# Designing an antibody Fv against a Brassica RING-type E3 ubiquitin transferase

Target sequence (possibly one domain of the protein): MYRFFFQVPDYLCCNITLEIFRDPVISPSGVTCERAAILEHINKVGKFDPITREKLDPSKLVPNLAIKEAVAAYLERHVWAYKVGS

Starting Fv: VH: QVQLQESGPGLVKPSETLSLTCTVSGGSISSGIDYWGWIRQPPGKGLEWIGSINYTGITHYNPSLKSRVTISVDTSKNQFSLKMNSMTAADTAVYYCARQEFRLRPGGGVRFHAQFDYWGQGTLVTVSS VL: QSALTQPPSVSGAPGQRVAISCTGSSANIGGGFAVHWYQQLPRTAPKLLIYGNDKRPSGVPDRFSGSQSGTSASLVITGLQPEDEADYFCQSRYGIRAINVFGTGTKVTVL

Structure prediction before any mutation:
Amino acid sequence: MYRFFFQVPDYLCCNITLEIFRDPVISPSGVTCERAAILEHINKVGKFDPITREKLDPSKLVPNLAIKEAVAAYLERHVWAYKVGS
Amino acid sequence: QVQLQESGPGLVKPSETLSLTCTVSGGSISSGIDYWGWIRQPPGKGLEWIGSINYTGITHYNPSLKSRVTISVDTSKNQFSLKMNSMTAADTAVYYCARQEFRLRPGGGVRFHAQFDYWGQGTLVTVSS
Amino acid sequence: QSALTQPPSVSGAPGQRVAISCTGSSANIGGGFAVHWYQQLPRTAPKLLIYGNDKRPSGVPDRFSGSQSGTSASLVITGLQPEDEADYFCQSRYGIRAINVFGTGTKVTVL
Repeated sequence: MYRFFFQVPDYLCCNITLEIFRDPVISPSGVTCERAAILEHINKVGKFDPITREKLDPSKLVPNLAIKEAVAAYLERHVWAYKVGS
Repeated sequence: QVQLQESGPGLVKPSETLSLTCTVSGGSISSGIDYWGWIRQPPGKGLEWIGSINYTGITHYNPSLKSRVTISVDTSKNQFSLKMNSMTAADTAVYYCARQEFRLRPGGGVRFHAQFDYWGQGTLVTVSS
Repeated sequence: QSALTQPPSVSGAPGQRVAISCTGSSANIGGGFAVHWYQQLPRTAPKLLIYGNDKRPSGVPDRFSGSQSGTSASLVITGLQPEDEADYFCQSRYGIRAINVFGTGTKVTVL
């Protein structure tokens, strides 16, 4: 029986995918999304932030390295808990 | 008010594929980040979540059903659909579609409440020869 | 995946208080995932009754209340009325992914 970590903190999860970030990007408005998810949003819906509805220039999305490092640290401490139930 | 309505056959033969569609009215699948889910209930039994999809096509499935379930979305028709392969008598149930509402905090934090706030009426699917 | 455990039935007379437990684990309720409650009247679809542990949607009477502590949640009905006779389900999320889990369900009988 593995000990699951109860919950990935919400701030390490993408609002669109509902999953832990793998490639977090941040817009000038300060909203962080998973890169693949925000690009798919732009392709299907339009060049605006899905939460704030402000105009969004895809070229101004940059990696959120702070969140990426926080995710890496979190997973390193809890890797044993994620192997069960995948 | 958002309204959901299930449509599809009420009878499916064993080993065949169930196909259901949920039509959304009074709101738009693409207007926010909410998810849209399928839940089933065998007669006289409890609720079982099947899976959910959002406007971009991102899906999450019940692991016990994932191998035979596909959920899809057509935002231009404001519909989402369930396909379930290899049906057996154990799959006889009322199938509901529902909106899974997510609440966000001001200032960019996320609240994952994930409640099912609007439900369709349900459609009985019987698996029988 | 394990369902959230609820008593199969509870009963009370009109005007009484009944409580319905929803028992989970560290993987769901105990991990900080909110608990939602649904009322299902006979032969109808479920209806959201309580969300976010303790919040009532518009139109739900204040005699319905919810709470969460540790790995468990509770729905309390005070001033029980005949129309409260229904099935009640809790729901939360499970594990590290966006997986939803319903409780086993509780039939409330009004005596």

The site centres on the target loop N15–E19, flanked by Q7–D10 and a helix bearing H41, K44 and V45. The heavy chain starts against the loop and helix, while the light chain meets Q7, V8 and L18.

Binder residues are prefixed H: (heavy) or L: (light) and numbered sequentially along each chain; unprefixed residues are the target's. All structures and binding effects here are predictions, and none is a measurement.

## Trial 1: H:Y35H and L:I96L

With H:Y35H and L:I96L, predicted binding is weaker than for the start, which remains the running best. H:Y35, in CDR-H1, lies against L18 and hydrogen-bonds to the backbone of I16 and T17. The shorter histidine loses the T17 bond. In CDR-L3, the new leucine leaves V8 for I20, A81 and Y82. Either change could be responsible.

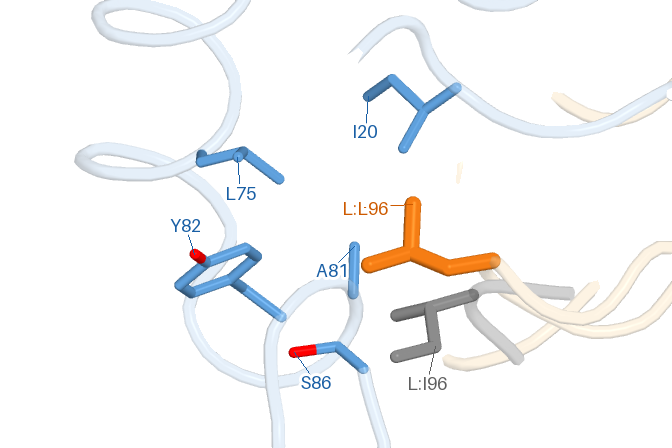
L:I96L near I20, A81 and Y82, with the old binder overlaid on the new pose (old side chain gray, new orange, target residues blue). Dashes in these pictures mark polar contacts in a single prediction; the text counts only contacts that most of the models share.

## Trial 2: H:Y35M and H:I58L

H:Y35M with H:I58L scores far below the running best. Methionine still covers L18 but forms neither backbone hydrogen bond, and the pose shifts. Leucine keeps the CDR-H2 contact with T17, so losing the tyrosine seems the likelier cause.

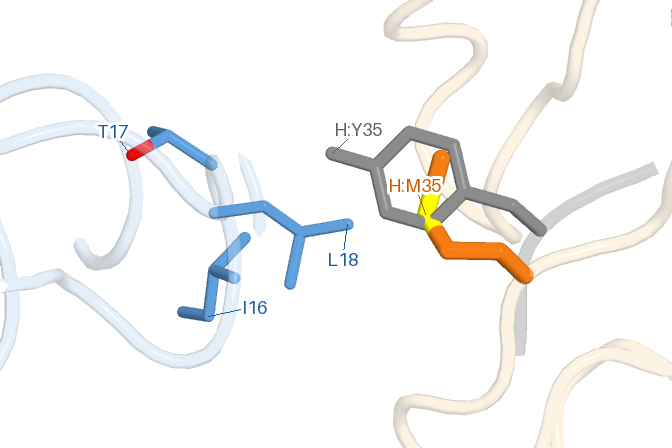
H:Y35M beside I16, T17 and L18.

## Trial 3: H:Y55N and H:V110N

The pair H:Y55N and H:V110N is predicted to be advantageous and becomes the running best. H:N55 gives up the tyrosine's hydrogen bond and packing at H41 and only grazes V45. In CDR-H3, H:V110 rested on N15, whereas asparagine brushes D10, N15, F21 and T32. The pose shifts, costing the H:Y35–T17 and H:N54–I16 hydrogen bonds. These contacts do not explain the gain.

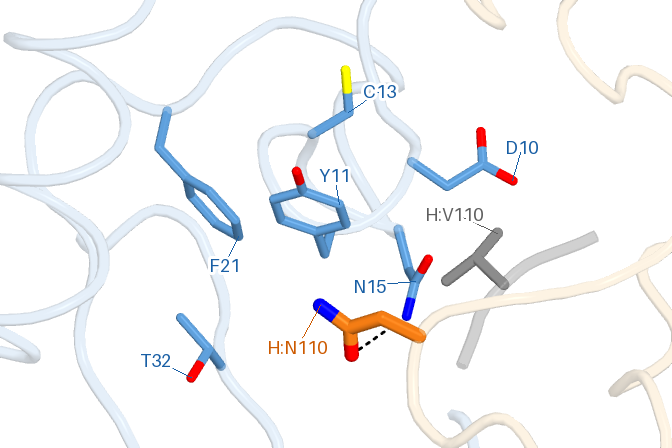
H:V110N among D10, N15, F21 and T32.

## Trial 4: H:I33T and H:F112V

By the model, a design with H:I33T and H:F112V is less likely to bind. H:I33 now sits against P50 and I51, and threonine retains only P50. H:F112 covers N15, which valine hardly reaches. Both mutations remove nonpolar surface, probably loosening the fit.

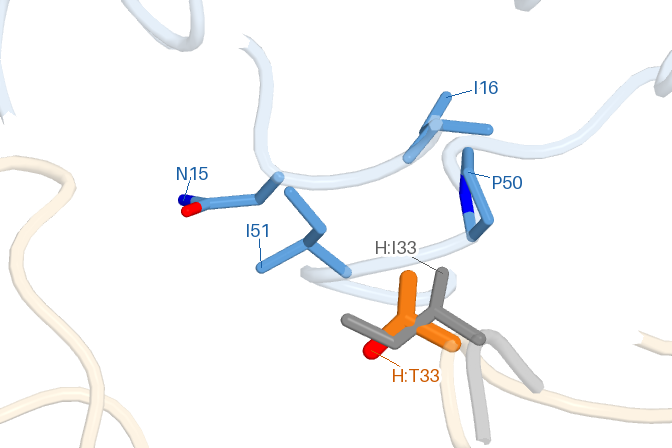
H:I33T near P50 and I51.

## Trial 5: H:Y35S and L:I96V

Predicted binding is much weaker with H:Y35S and L:I96V. Serine has a hydroxyl but lacks tyrosine's reach, losing the I16 hydrogen bond and most contact with L18. L:I96 nestles against V8 and V84, while valine merely skims V8 and L18. Both side chains appear too small.

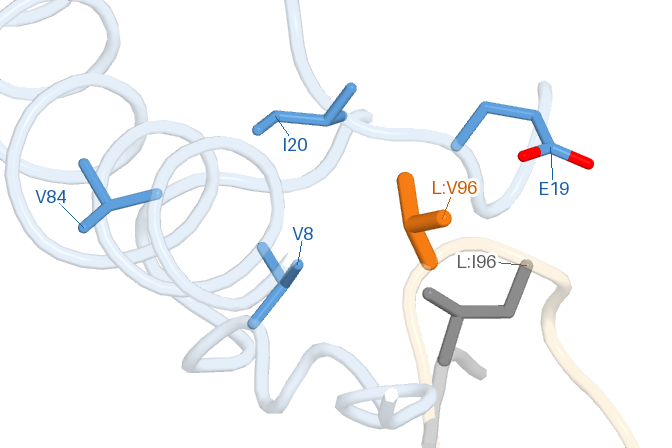
L:I96V near V8 and V84.

## Trial 6: L:G31Y and L:R97K

Combining L:G31Y and L:R97K is predicted to be damaging. Where glycine scarcely met Q7, the CDR-L1 tyrosine lies along Q7, V8 and P9 and hydrogen-bonds to Y74 and the Q7 backbone. However, L:R97 loses its D10 salt bridge, N15 hydrogen bond and C13 contact; lysine only grazes E19. Arginine's branched, multi-donor tip may matter more than charge alone.

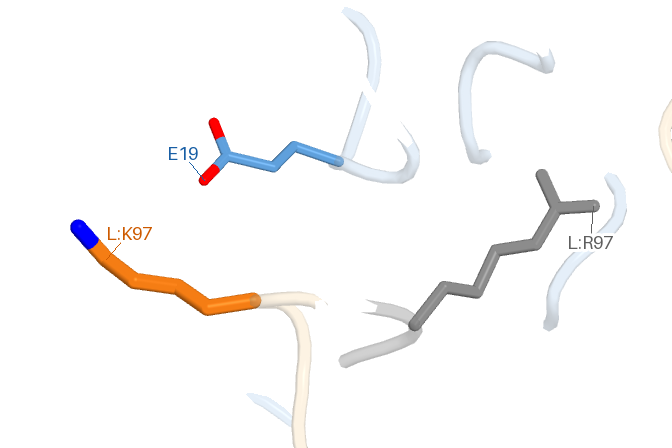
L:R97K near E19, with the old binder overlaid on the new pose.

## Trial 7: H:F102L and L:R93Y

H:F102L plus L:R93Y scores above the running best and replaces it. Leucine reduces the phenylalanine's packing on L18 to light touches on N15 and L18. L:R93 was marginal at L18, and tyrosine has no lasting contact. Elsewhere, L:S26 gains F6 and L:I96 gains F4 and E19, so the benefit may be indirect, through better seating of the light chain.

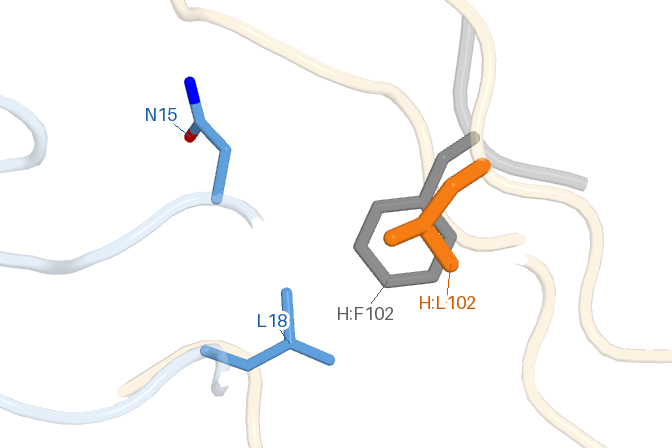
H:F102L beside N15 and L18.

## Trial 8: H:Y35F and H:N110D

H:Y35F and H:N110D are predicted to be tolerated, scoring about level with the running best, which stays. Phenylalanine drops the I16 hydrogen bond but holds L18, suggesting that the large ring matters more than the hydroxyl in this pose. Position H:110 swaps a faint contact with N15 for one with D10.

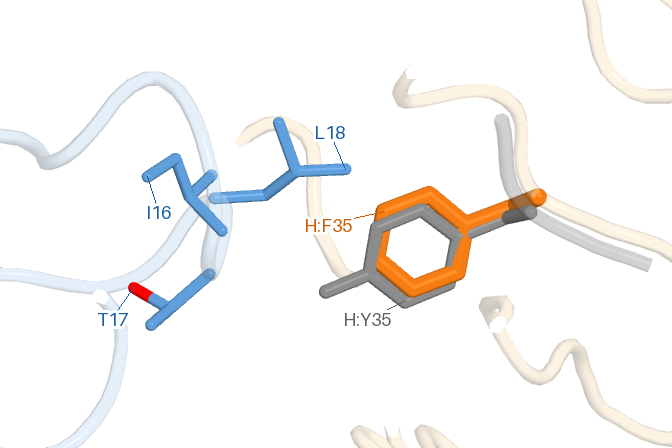
H:Y35F beside I16, T17 and L18.

## Trial 9: H:N55Y and H:T56L

Predicted binding is stronger with H:N55Y and H:T56L, and both are carried forward. The restored tyrosine again hydrogen-bonds to H41 and lies against H41 and V45. H:T56 contacted E40 and K44, with a backbone hydrogen bond to K44; leucine instead spreads over A37, E40 and H41. The H:Y35–T17 and H:N54–I16 bonds return, and the L:S26 backbone bonds to Q7. Fuller coverage of the helix plausibly steadies the interface.

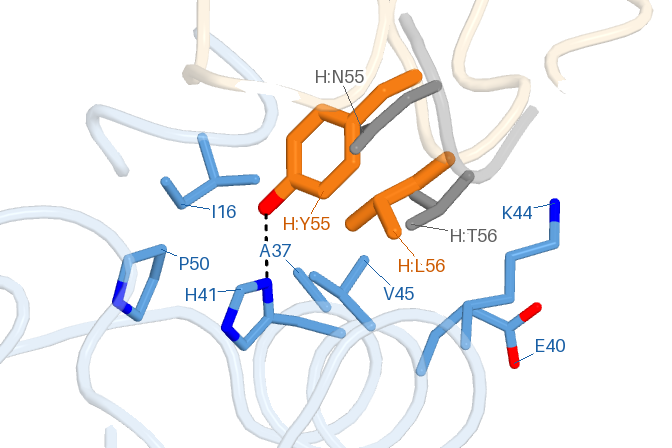
H:T56L and H:N55Y against A37, E40, H41, K44 and V45.

## Trial 10: H:N54L and H:G109D

The variant with H:N54L and H:G109D scores below the running best. Leucine cannot replace the asparagine's hydrogen bond to the I16 backbone, and nearby H:L56 and H:I58 lose A37 and T17. H:G109 was barely in reach of N15, and aspartate finds no steady partner. The exposed target backbone seems to suit a polar residue at H:54.

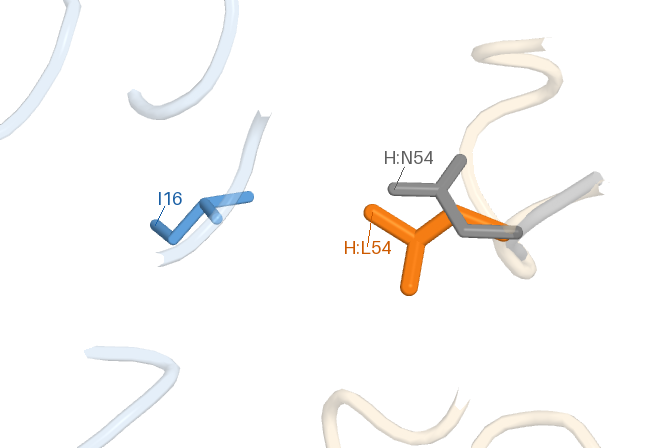
H:N54L beside I16.

## Trial 11: H:Y55V and L:G95D

H:Y55V together with L:G95D is predicted to be severely damaging. Valine keeps V45 but loses H41. Aspartate forfeits the backbone-to-backbone hydrogen bond between L:G95 and V8, perhaps because the loop needs glycine's flexibility, and only brushes F4 and Q7. Since trial 3 gained without H:Y55, losing that ring need not be the whole explanation.

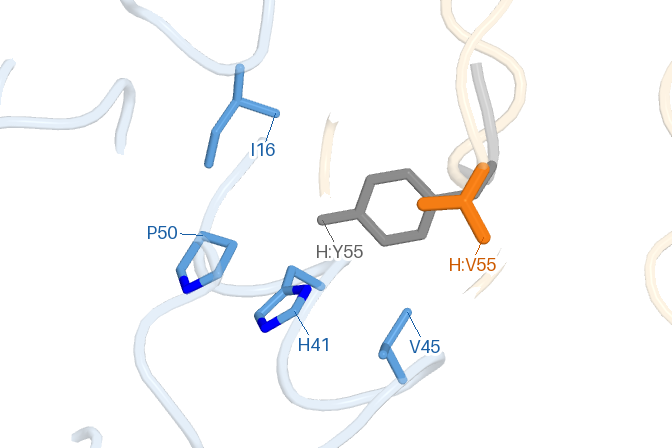
H:Y55V near H41 and V45.

## Trial 12: H:L56T and H:N110V

Reverting two positions with H:L56T and H:N110V weakens predicted binding. Threonine regains the backbone bond to K44 and keeps E40 but gives up A37 and H41. H:N110 by now packs against N15 and hydrogen-bonds to it, which a valine side chain cannot do. The result supports the leucine and asparagine jointly, without separating them.

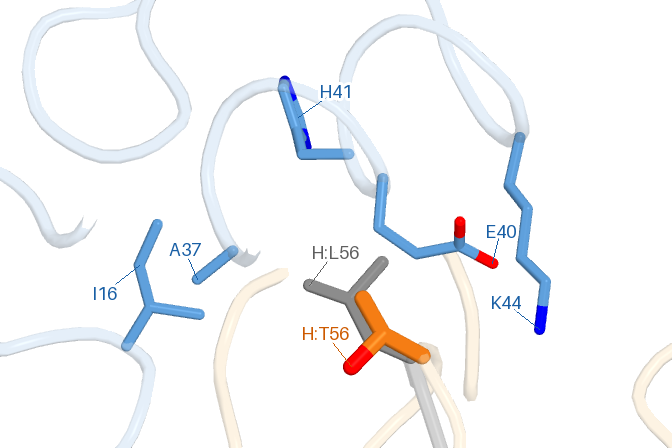
H:L56T beside A37, E40, H41 and K44.

## Trial 13: H:I33S and H:I58V

H:I33S and H:I58V leave the design less likely to bind, by the model. Serine abandons the isoleucine's contacts with I16 and P50, while valine still reaches T17. Three CDR-L1 backbone bonds to Q7 also disappear. As in trial 4, a small polar residue seems a poor match for the nonpolar patch facing H:33.

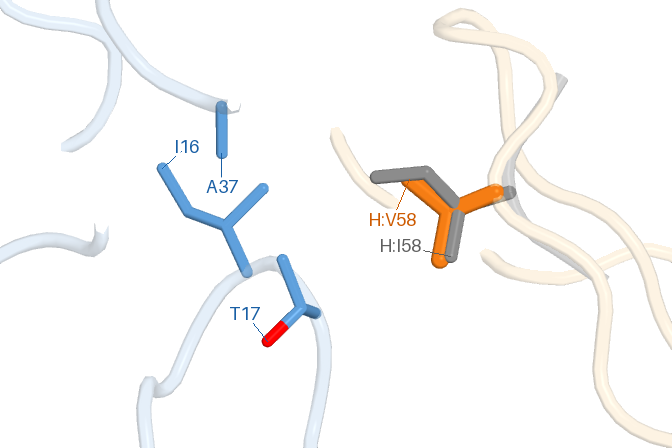
H:I58V near I16, T17 and A37.

## Trial 14: L:G30S and L:G32D

Predicted binding is essentially unchanged by L:G30S and L:G32D, which are not kept. Both glycines lose their backbone hydrogen bonds to Q7, and the aspartate sits near the like-charged D10. The pose shifts, bringing H:I33 onto N15 and I51 and H:L56 onto K44, which may compensate.

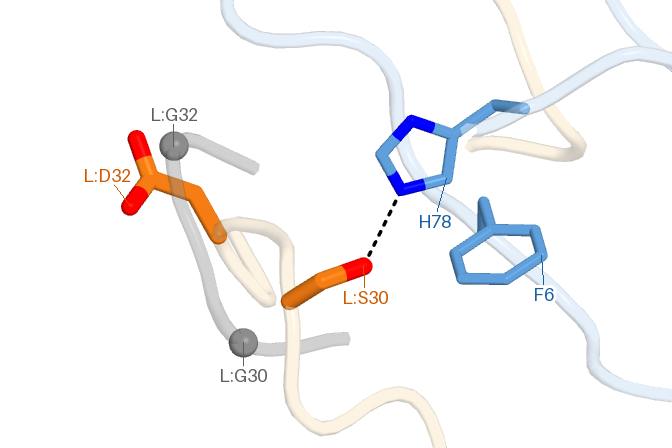
L:G32D and L:G30S with F6 and H78, the old binder overlaid on the new pose.

## Trial 15: H:Y35H and L:I99K

H:Y35H paired with L:I99K scores below the running best. Histidine stays on L18 but loses both backbone hydrogen bonds. Neither residue at L:99 has a steady target contact, which points toward the histidine. Given the tolerance of phenylalanine in trial 8, its smaller, more polar ring may be the drawback.

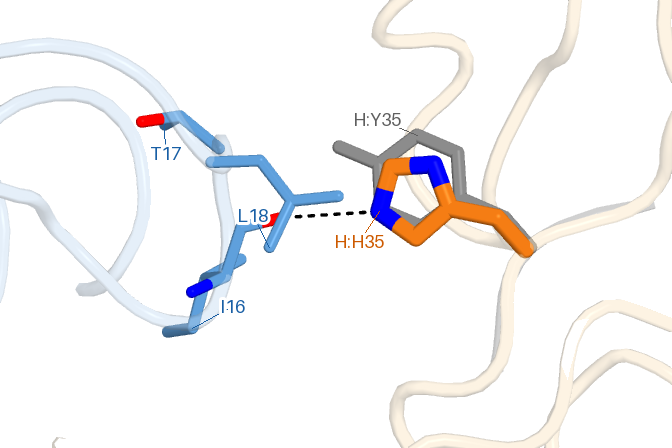
H:Y35H beside I16, T17 and L18.

## The resulting design

The best design overall comes from trial 9 and differs from the start by H:T56L, H:F102L, H:V110N and L:R93Y. It scores far above the start, with a confidently predicted interface.

Final Fv: VH: QVQLQESGPGLVKPSETLSLTCTVSGGSISSGIDYWGWIRQPPGKGLEWIGSINYLGITHYNPSLKSRVTISVDTSKNQFSLKMNSMTAADTAVYYCARQELRLRPGGGNRFHAQFDYWGQGTLVTVSS VL: QSALTQPPSVSGAPGQRVAISCTGSSANIGGGFAVHWYQQLPRTAPKLLIYGNDKRPSGVPDRFSGSQSGTSASLVITGLQPEDEADYFCQSYYGIRAINVFGTGTKVTVL

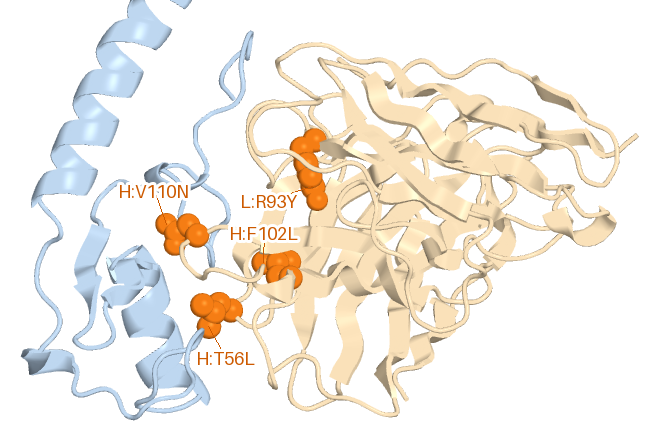
The final complex, with the target pale blue, the binder pale orange and side chains that differ from the start as orange spheres.

## What the target wants

Mutations were tested in pairs, so single-position preferences are inferences. At the central loop, the predictions favor a large aromatic at H:35 over L18, with tyrosine also bonding to the I16 and T17 backbone. They favor a hydrogen-bonding side chain at H:54 and nonpolar bulk at H:33 and H:112. Asparagine suits H:110 beside N15, while H:H60 bonds to T17 and E19.

On the helix, the favored pair is H:Y55 and H:L56, covering A37, E40, H41 and V45. On the light chain, the predictions favor glycine at L:95 for backbone pairing with V8, isoleucine at L:96 against F4 and V8, and arginine at L:97 for D10. The CDR-L1 bonds to Q7 appear more dispensable.

The predictions argue against histidine, methionine or serine at H:35, small polar residues at H:33, leucine at H:54, aspartate at L:95 and lysine at L:97.